# Side-chain replacements in a nanobody against an archaeal Roadblock/LAMTOR2 protein

Our target is a Roadblock/LAMTOR2 domain-containing protein from a Nitrososphaerota archaeon: MLFVNVVPENKDEFEILCDKVFKIDDKIRSCRVINNKGKLEAGGMREGLKALEDSKKDEMLFMELSLRVRMRHEFDEEFGAVEFSLSYRGKIIVVSFPMKDERVLLVTTERQVDLGKVPFEILKLLK

Our starting binder is a nanobody: EVQLVESGGGLVQAGGSLRLSCVASGIIFHTYRMAWYRQPPGNERDWVATIGPITIRYADSVKGRFTVSRDNAKNTLYLQMNSLEPEDTATYYCWDNRREIWGQGTLVTVSS

Computed backbone of the complex, before any changes:
């Protein structure tokens, strides 16, 4: 029997991760895995929601966050590694989680999300 | 390159059933999030259902009546629509969430 081994562009694990993140809280607006070139590998907006930014701004955001992850190792010996970073913005919350191979898990939420709980539940999925 | 082609639309009486298909080229469905949307005449597209690797979600207006599924061997996404109502009349589109592409759409008309 001959099989064509079709390797997905993204690993199944990243799409599964995003599904698990969405299940944590209905206030999560988007969940994305971004590679070290700022390109989307998995996830997206929660269906039924409209993105607040256009696609060009998405590329800028993804690149900026990828660079920040790479640049934040300066104090790892002193403070430990960054586990997540959070921007509390006027319309939404943006949370970024460094991943292996300089990937970033990028999550956006409504402002009313439980900040003492939700980022730490996401962190548990990454460990 | 990924392309999505919907089929299975048509005219059906209220209370009836219809199954829509969306054939995708270049996608392994169980890996990606796919969705059905519908556009009623003169209105915007509304989300209907989503199938991801481990989750399935439905809009409240279709819960219990519609079922989304997929056949990995055929790269085909399905929408089984039961207990159809005239309000379900719309052009139905399949959507690839990651690549942000739409199919051409298939028209469903539900008559009283």
């Amino acid at each position: 029997m001959l099989f064509v081994n079709v390797v997905p562009e993204n690993k199944d694990e990243f799409e599964i991760l995003c599904d698990k993140v969405f299940k944590i809280d209905d206030k999560i607006r988007s969940c994305r895995v971004i590679n070290n070139k700022g390109k989307l590998e998995a996830g997206g907006m929660r269906e039924g929601l409209k993105a607040l930014e256009d696609s060009k701004k998405d590329e800028m955001l993804f690149m900026e966050l990828s660079l920040r992850v790479r640049m934040r190792h300066e104090f790892d010996e002193e403070f430990g590694a960054v586990e997540f970073s959070l921007s509390y913005r006027g319309k939404i919350i943006v949370v970024s989680f460094p991943m292996k191979d300089e990937r970033v898990l990028l999550v956006t939420t409504e402002r009313q999300v439980d900040l003492g709980k939700v980022p730490f539940e996401i962190l548990k999925l990454l460990k | 390159e990924v392309q999505l082609v919907e089929s299975g639309g048509g005219l059906v009486q209220a209370g009836g059933s219809l199954r829509l298909s969306c054939v995708a080229s270049g996608i392994i469905f169980h890996t990606y999030r796919m969705a059905w949307y519908r556009q009623p005449p003169g209105n915007e597209r509304d989300w209907v259902a989503t199938i991801g690797p481990i989750t399935i979600r439905y809009a409240d207006s279709v819960k219990g009546r519609f079922t989304v599924s997929r056949d990995n061997a055929k790269n085909t996404l399905y929408l089984q629509m039961n207990s159809l109502e005239p309000e379900d009349t719309a052009t139905y589109y399949c959507w690839d969430n990651r690549r942000e592409i739409w199919g051409q759409g298939t028209l469903v008309t539900v008559s009283s």

The site has a helical side, with target D12, E15, I16, D19, K20, F22 and K23, and a loop running from target L40 to G48. It is rich in acids but also offers nonpolar surface and exposed backbone.

The binder's CDR1 and CDR2 meet the helical side and reach the loop's E47, as does framework W47, while CDR3 lies against the loop. Both chains are numbered sequentially, without an antibody scheme.

All structures here are computed, and every verdict on binding is a prediction from the modelled interface, not a measurement. We compare each variant with the best design so far, the template.

## T50Y + I54L

With T50Y + I54L, both in CDR2, predicted affinity is lower. In the template, binder T50 rests against target E47, while I54 lies on target D19 and K20 and hydrogen-bonds to D19 through its backbone. The variant has no reliable pose. A bulky tyrosine may crowd E47, but we cannot separate its effect from the leucine's.

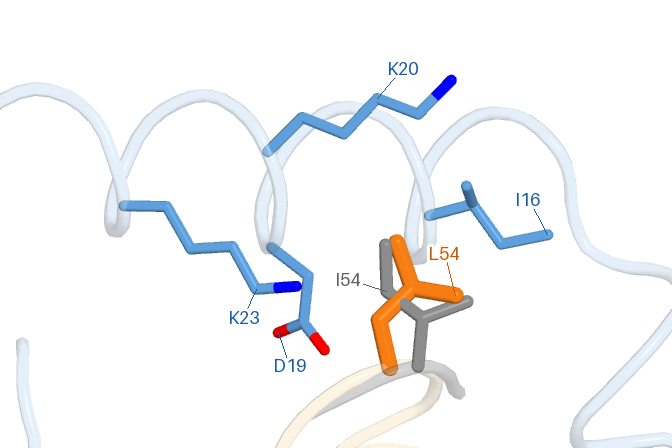
I54L beside target I16, D19, K20 and K23, with the old side chain gray, the new one orange and the target's residues blue. Only one of the repeated predictions is pictured each time, with dashes for its possible hydrogen bonds; only those that persist from model to model count as bonds in the text.

## T50R + R98K

The calculation disfavors T50R + R98K. Arginine at 50 could in principle pair with target E47, but it is much longer than threonine. In CDR3, binder R98 hydrogen-bonds to the backbone of target L40 and E41, and lysine has fewer donors to offer. Either could matter, but the model finds no trustworthy placement to show us.

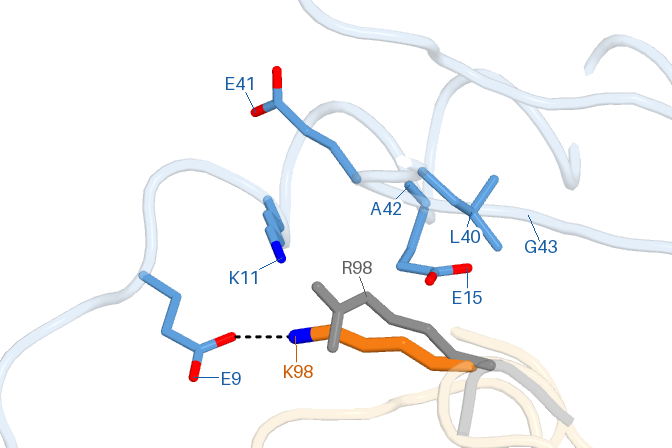
R98K with target E15 and L40 through G43.

## T31A + Y32R

T31A + Y32R, in CDR1, is predicted to be helpful. Alanine gives up threonine's hydrogen bond to target D12 but still touches it. Arginine loses tyrosine's contact with target E15 and finds no lasting partner. These contacts don't explain the gain, though added positive charge may suit an acidic site. Both replacements enter the template.

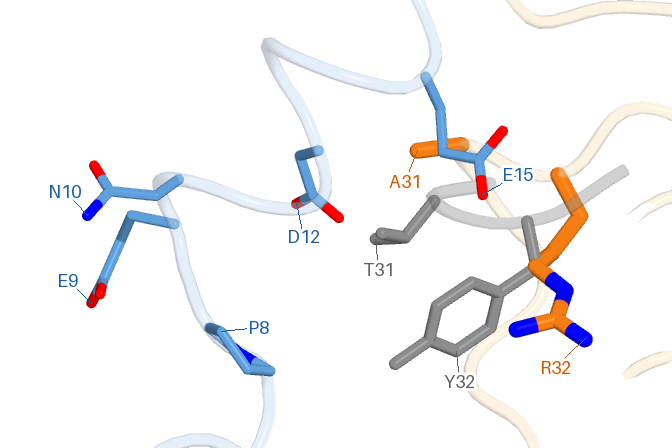
T31A + Y32R near target N10, D12 and E15.

## R33V + N97F

Under R33V + N97F, the modelled interaction gets much weaker. Binder R33, in CDR1, forms salt bridges with target D19 and E47 and leans on F22. Binder N97, in CDR3, hydrogen-bonds to the backbone of target G44 and M45. Nonpolar side chains can make none of those bonds, a plausible reason why no dependable pose emerges.

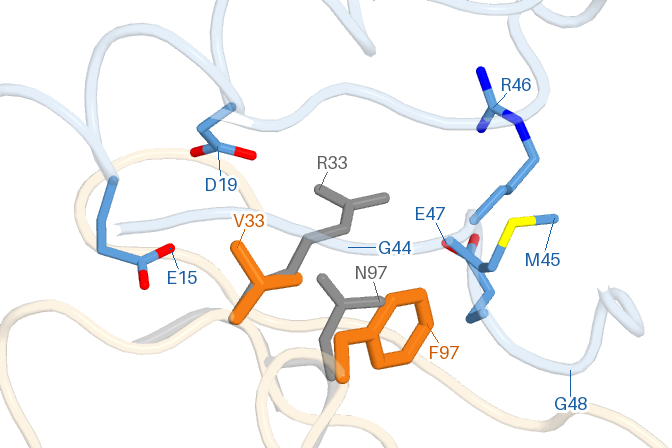
R33V + N97F laid onto the template's pose, with target D19, G44, M45 and E47.

## A31V + T50F

Predicted affinity falls with A31V + T50F. The larger side chains keep the same partners, target D12 and E47 respectively, but the pose shifts. Binder R98 gains contact with target E41, while binder T55 stops nestling against target D19 and K23. Extra bulk may be pushing CDR2 out of position, so we keep the template.

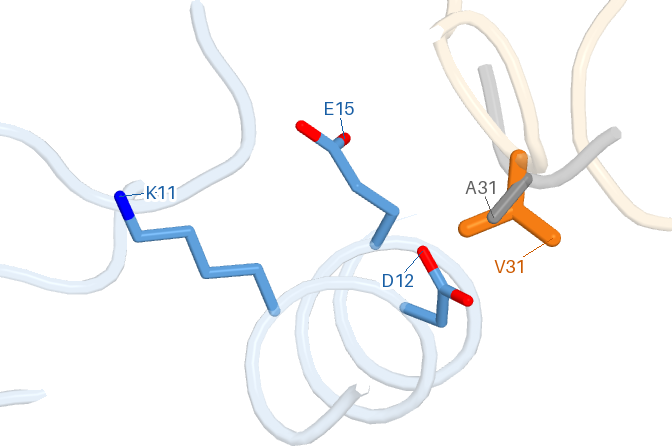
A31V next to target K11, D12 and E15.

## W95Y + N97E

W95Y + N97E, in CDR3, is strongly disfavored by the calculation. Binder W95 only grazes target E47, though it may support the nanobody's own structure. Glutamate at 97 removes the amide that bonds to the backbone of target G44 and M45, and brings negative charge to an acidic site. Repulsion is a reasonable guess, but the variant's placement is too uncertain to check.

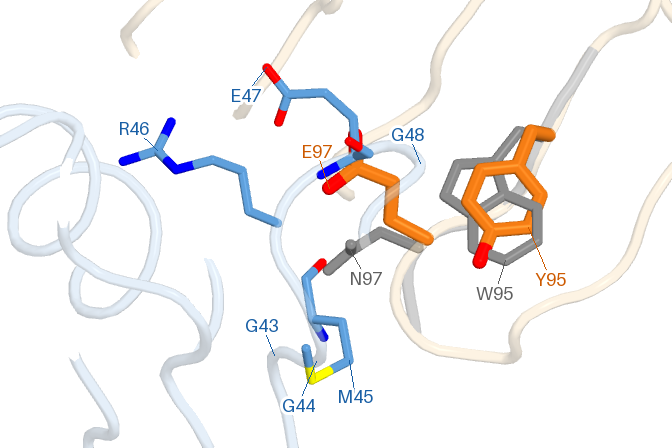
W95Y + N97E laid onto the template's pose, by target G43 through G48.

## G52A + P53A

The modelled interaction gets stronger with G52A + P53A, in CDR2. Glycine hardly reaches target D19, whereas alanine's methyl settles against it. At 53, proline's spread over target E15, I16 and D19 narrows to I16.

Elsewhere, binder T50 gains a hydrogen bond to target E47 and binder R98 packs against target L40 and E41, while binder I54 and T55 lose some packing. Exchanging a flexible glycine and a rigid proline may let the loop sit better. We carry both forward.

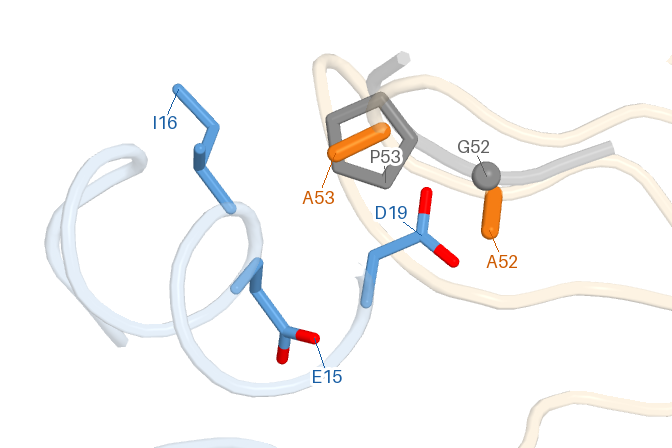
G52A + P53A facing target E15, I16 and D19.

## N97Y

N97Y is favored by the calculation. Asparagine's hydrogen bonds to the backbone of target G44 and M45 give way to a ring lying against M45. Binder R33 now bonds to that methionine's backbone and gives up its salt bridge with target D19. Binder A31 gains a backbone bond to target D12, and binder T50 loses its bond to target E47.

As a lone replacement, tyrosine earns the credit and joins the template. Aromatic packing seems to suit this spot, which points to R33V as the likelier problem in R33V + N97F.

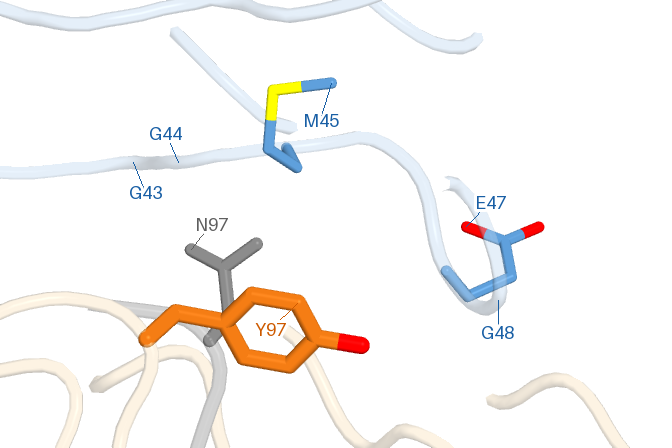
N97Y alongside target G43, G44, M45 and E47.

## I54V + R57N

For I54V + R57N, in CDR2, predicted affinity is lower. Valine keeps the backbone bond to target D19 and touches it, but loses target K20. Asparagine reduces the salt bridge with target E47 to a neutral hydrogen bond, although it also removes a like charge near target R46. Binder A52 leaves target D19. Shorter reach and lost charge pairing may both contribute.

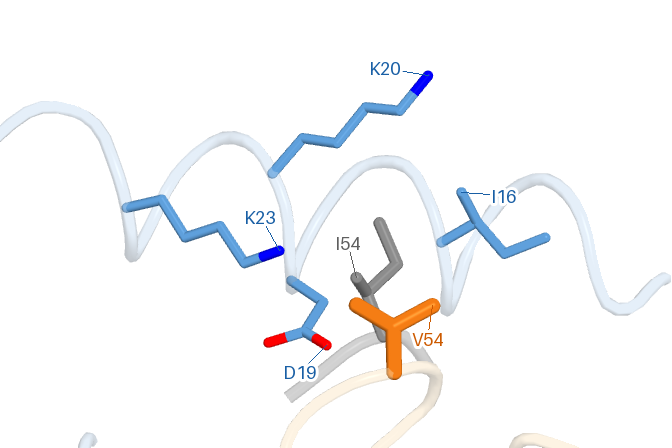
I54V with target I16, D19, K20 and K23.

## R57K + R98G

R57K + R98G is predicted to be harmless, though no better. Lysine preserves the salt bridge with target E47 without the close approach to target R46. Glycine surrenders arginine's salt bridge with target E15 and its hold on L40 and E41, merely brushing the loop. Either the arginine at 98 matters little or the lysine offsets its loss. The template stays.

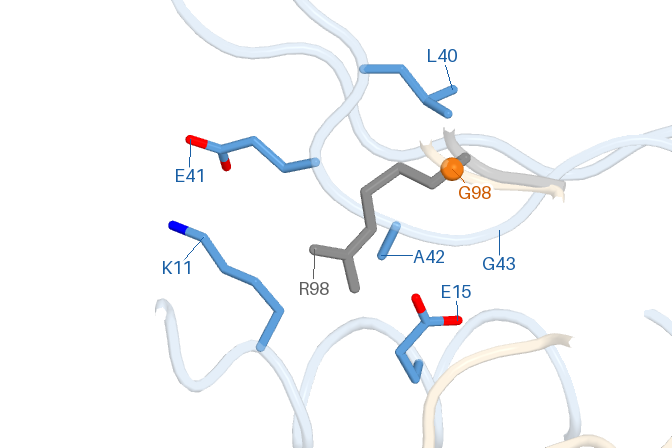
R98G near target E15, L40, E41 and G43.

## T50S + R98T

The calculation strongly disfavors T50S + R98T. Serine adds a hydrogen bond to target E47. Threonine hydrogen-bonds to target E15 in place of the salt bridge, and touches E41 but no longer L40.

Binder R33 gains a bond to the backbone of target G44, yet binder Y97 leaves target M45, binder R57 loses packing on target E47, and binder A31 loses its bond to target D12. The new polar contacts apparently cannot repay these scattered losses.

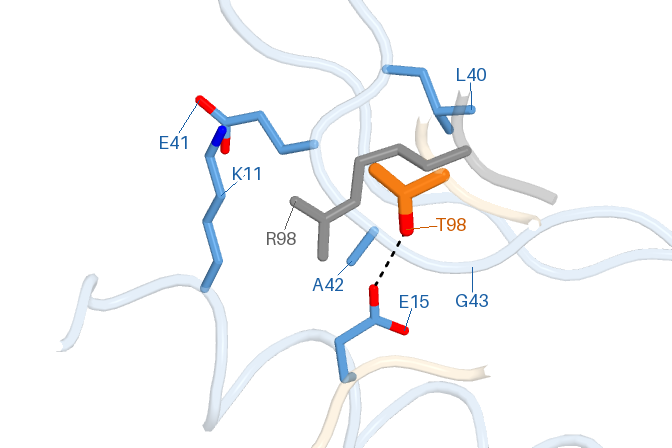
R98T among target E15, L40, E41 and A42.

## I54V + T55V

With I54V + T55V, predicted affinity drops sharply, and no convincing pose remains. Binder T55 hydrogen-bonds to target D19 through both backbone and side chain, and rests on K23. Valine has a similar shape but no hydroxyl, so it may leave the acid short of a partner. The smaller side chain at 54 could add to the cost.

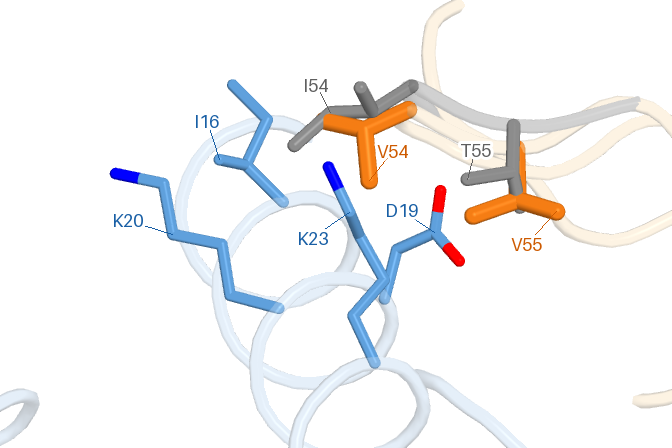
I54V + T55V laid onto the template's pose, opposite target D19, K20 and K23.

## H30K + I54T

H30K + I54T is predicted to be harmful. In CDR1, lysine turns a simple contact with target D12 into a salt bridge. Threonine adds hydrogen bonds to target D19 and K23 but loses isoleucine's packing on K20. Binder A31 also loses its bond to target D12, and binder A52 its contact with target D19. Exposed polar bonds compete with water, so they may be worth less than the fit they displace.

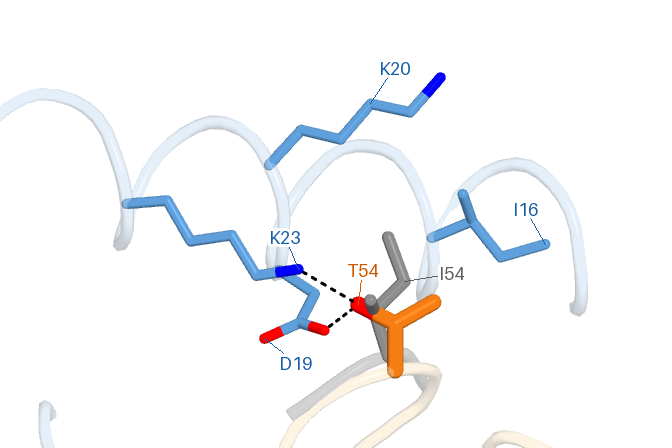
I54T beside target D19, K20 and K23.

## R33D

R33D makes the modelled interaction much weaker. The arginine lies on target F22, bonds to the backbone of M45 and pairs with E47, linking both sides of the site. Aspartate is short and oppositely charged, and the model cannot place the variant with confidence. Together with the earlier valine, this suggests that position 33 needs length and positive charge.

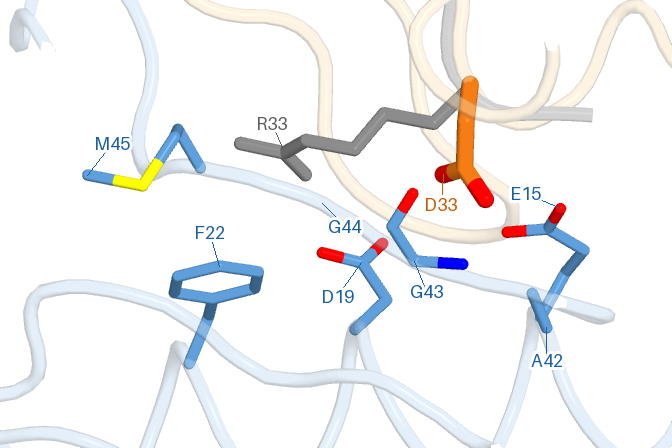
R33D laid onto the template's pose, with target D19, F22, G44 and M45.

## R57K + R98I

Predicted affinity is higher with R57K + R98I. Lysine again keeps the salt bridge with target E47 and avoids R46. Isoleucine trades arginine's polar bonds for packing along target L40, E41 and A42, and binder Y97 gains contact with target G44.

The same lysine paired with glycine only matched this template, so isoleucine makes the difference, probably by covering the loop's nonpolar surface. Both replacements are carried forward.

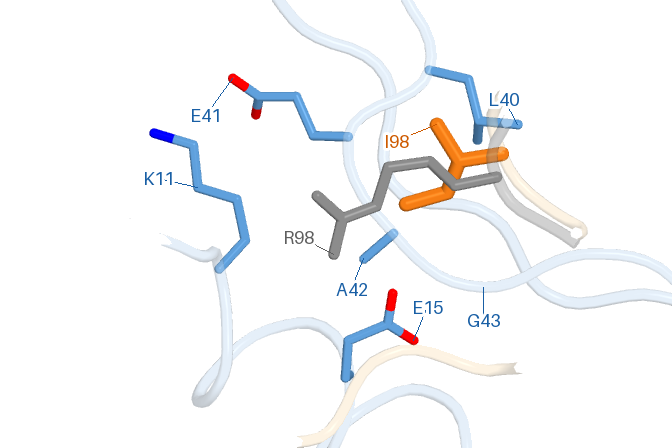
R98I against target L40, E41 and A42.

## I28T + I54L

I28T + I54L leaves predicted affinity about the same. In CDR1, binder I28 scarcely meets target N10, and threonine makes no stable contact. Leucine retains isoleucine's contacts with target D19 and K20 and adds I16. It appears to be tolerated, which casts suspicion on the tyrosine in T50Y + I54L. The template is unchanged.

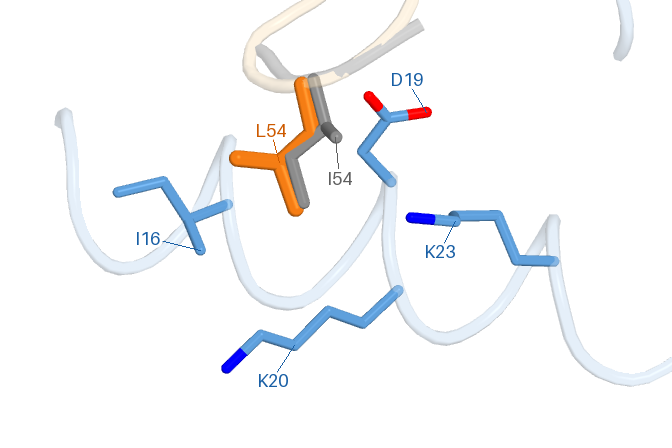
I54L next to target I16, D19 and K20.

## The resulting design

The best design overall combines T31A + Y32R + G52A + P53A + R57K + N97Y + R98I: EVQLVESGGGLVQAGGSLRLSCVASGIIFHARRMAWYRQPPGNERDWVATIAAITIKYADSVKGRFTVSRDNAKNTLYLQMNSLEPEDTATYYCWDYIREIWGQGTLVTVSS

Its modelled interface is confident, and its predicted binding is far stronger than the starting nanobody's.

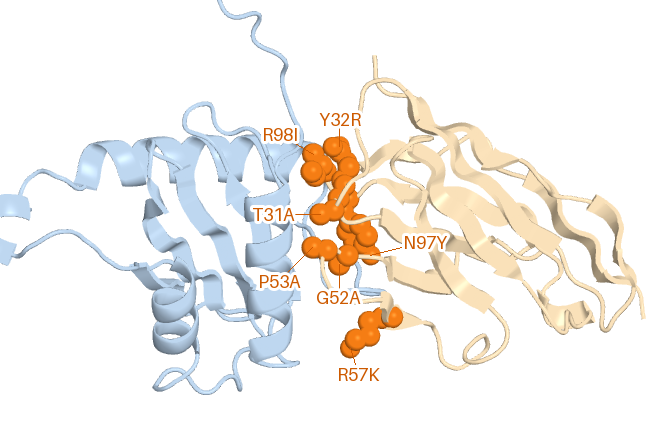
The whole final complex, with the target pale blue, the binder pale orange and side chains that differ from the start as orange spheres.

## What this target wants

The predictions favor positive charge at target E47, supplied by binder R33 and a lysine or arginine at 57, with binder W47 packed alongside. Along target L40 to M45, they favor broad packing from tyrosine at binder 97 and isoleucine at 98.

On the helical side, they favor small alanines at binder 31, 52 and 53, isoleucine or leucine at 54, and threonine at 55 to bond with target D19. Much of this evidence comes from paired replacements, so individual preferences are tentative.

The calculations argue most directly against losing binder R33. More cautiously, they advise against an acid at 97, a shorter side chain at 54, or replacing threonine at 50 or 55. Extra hydrogen bonds and salt bridges are not predicted to pay when they cost packing nearby.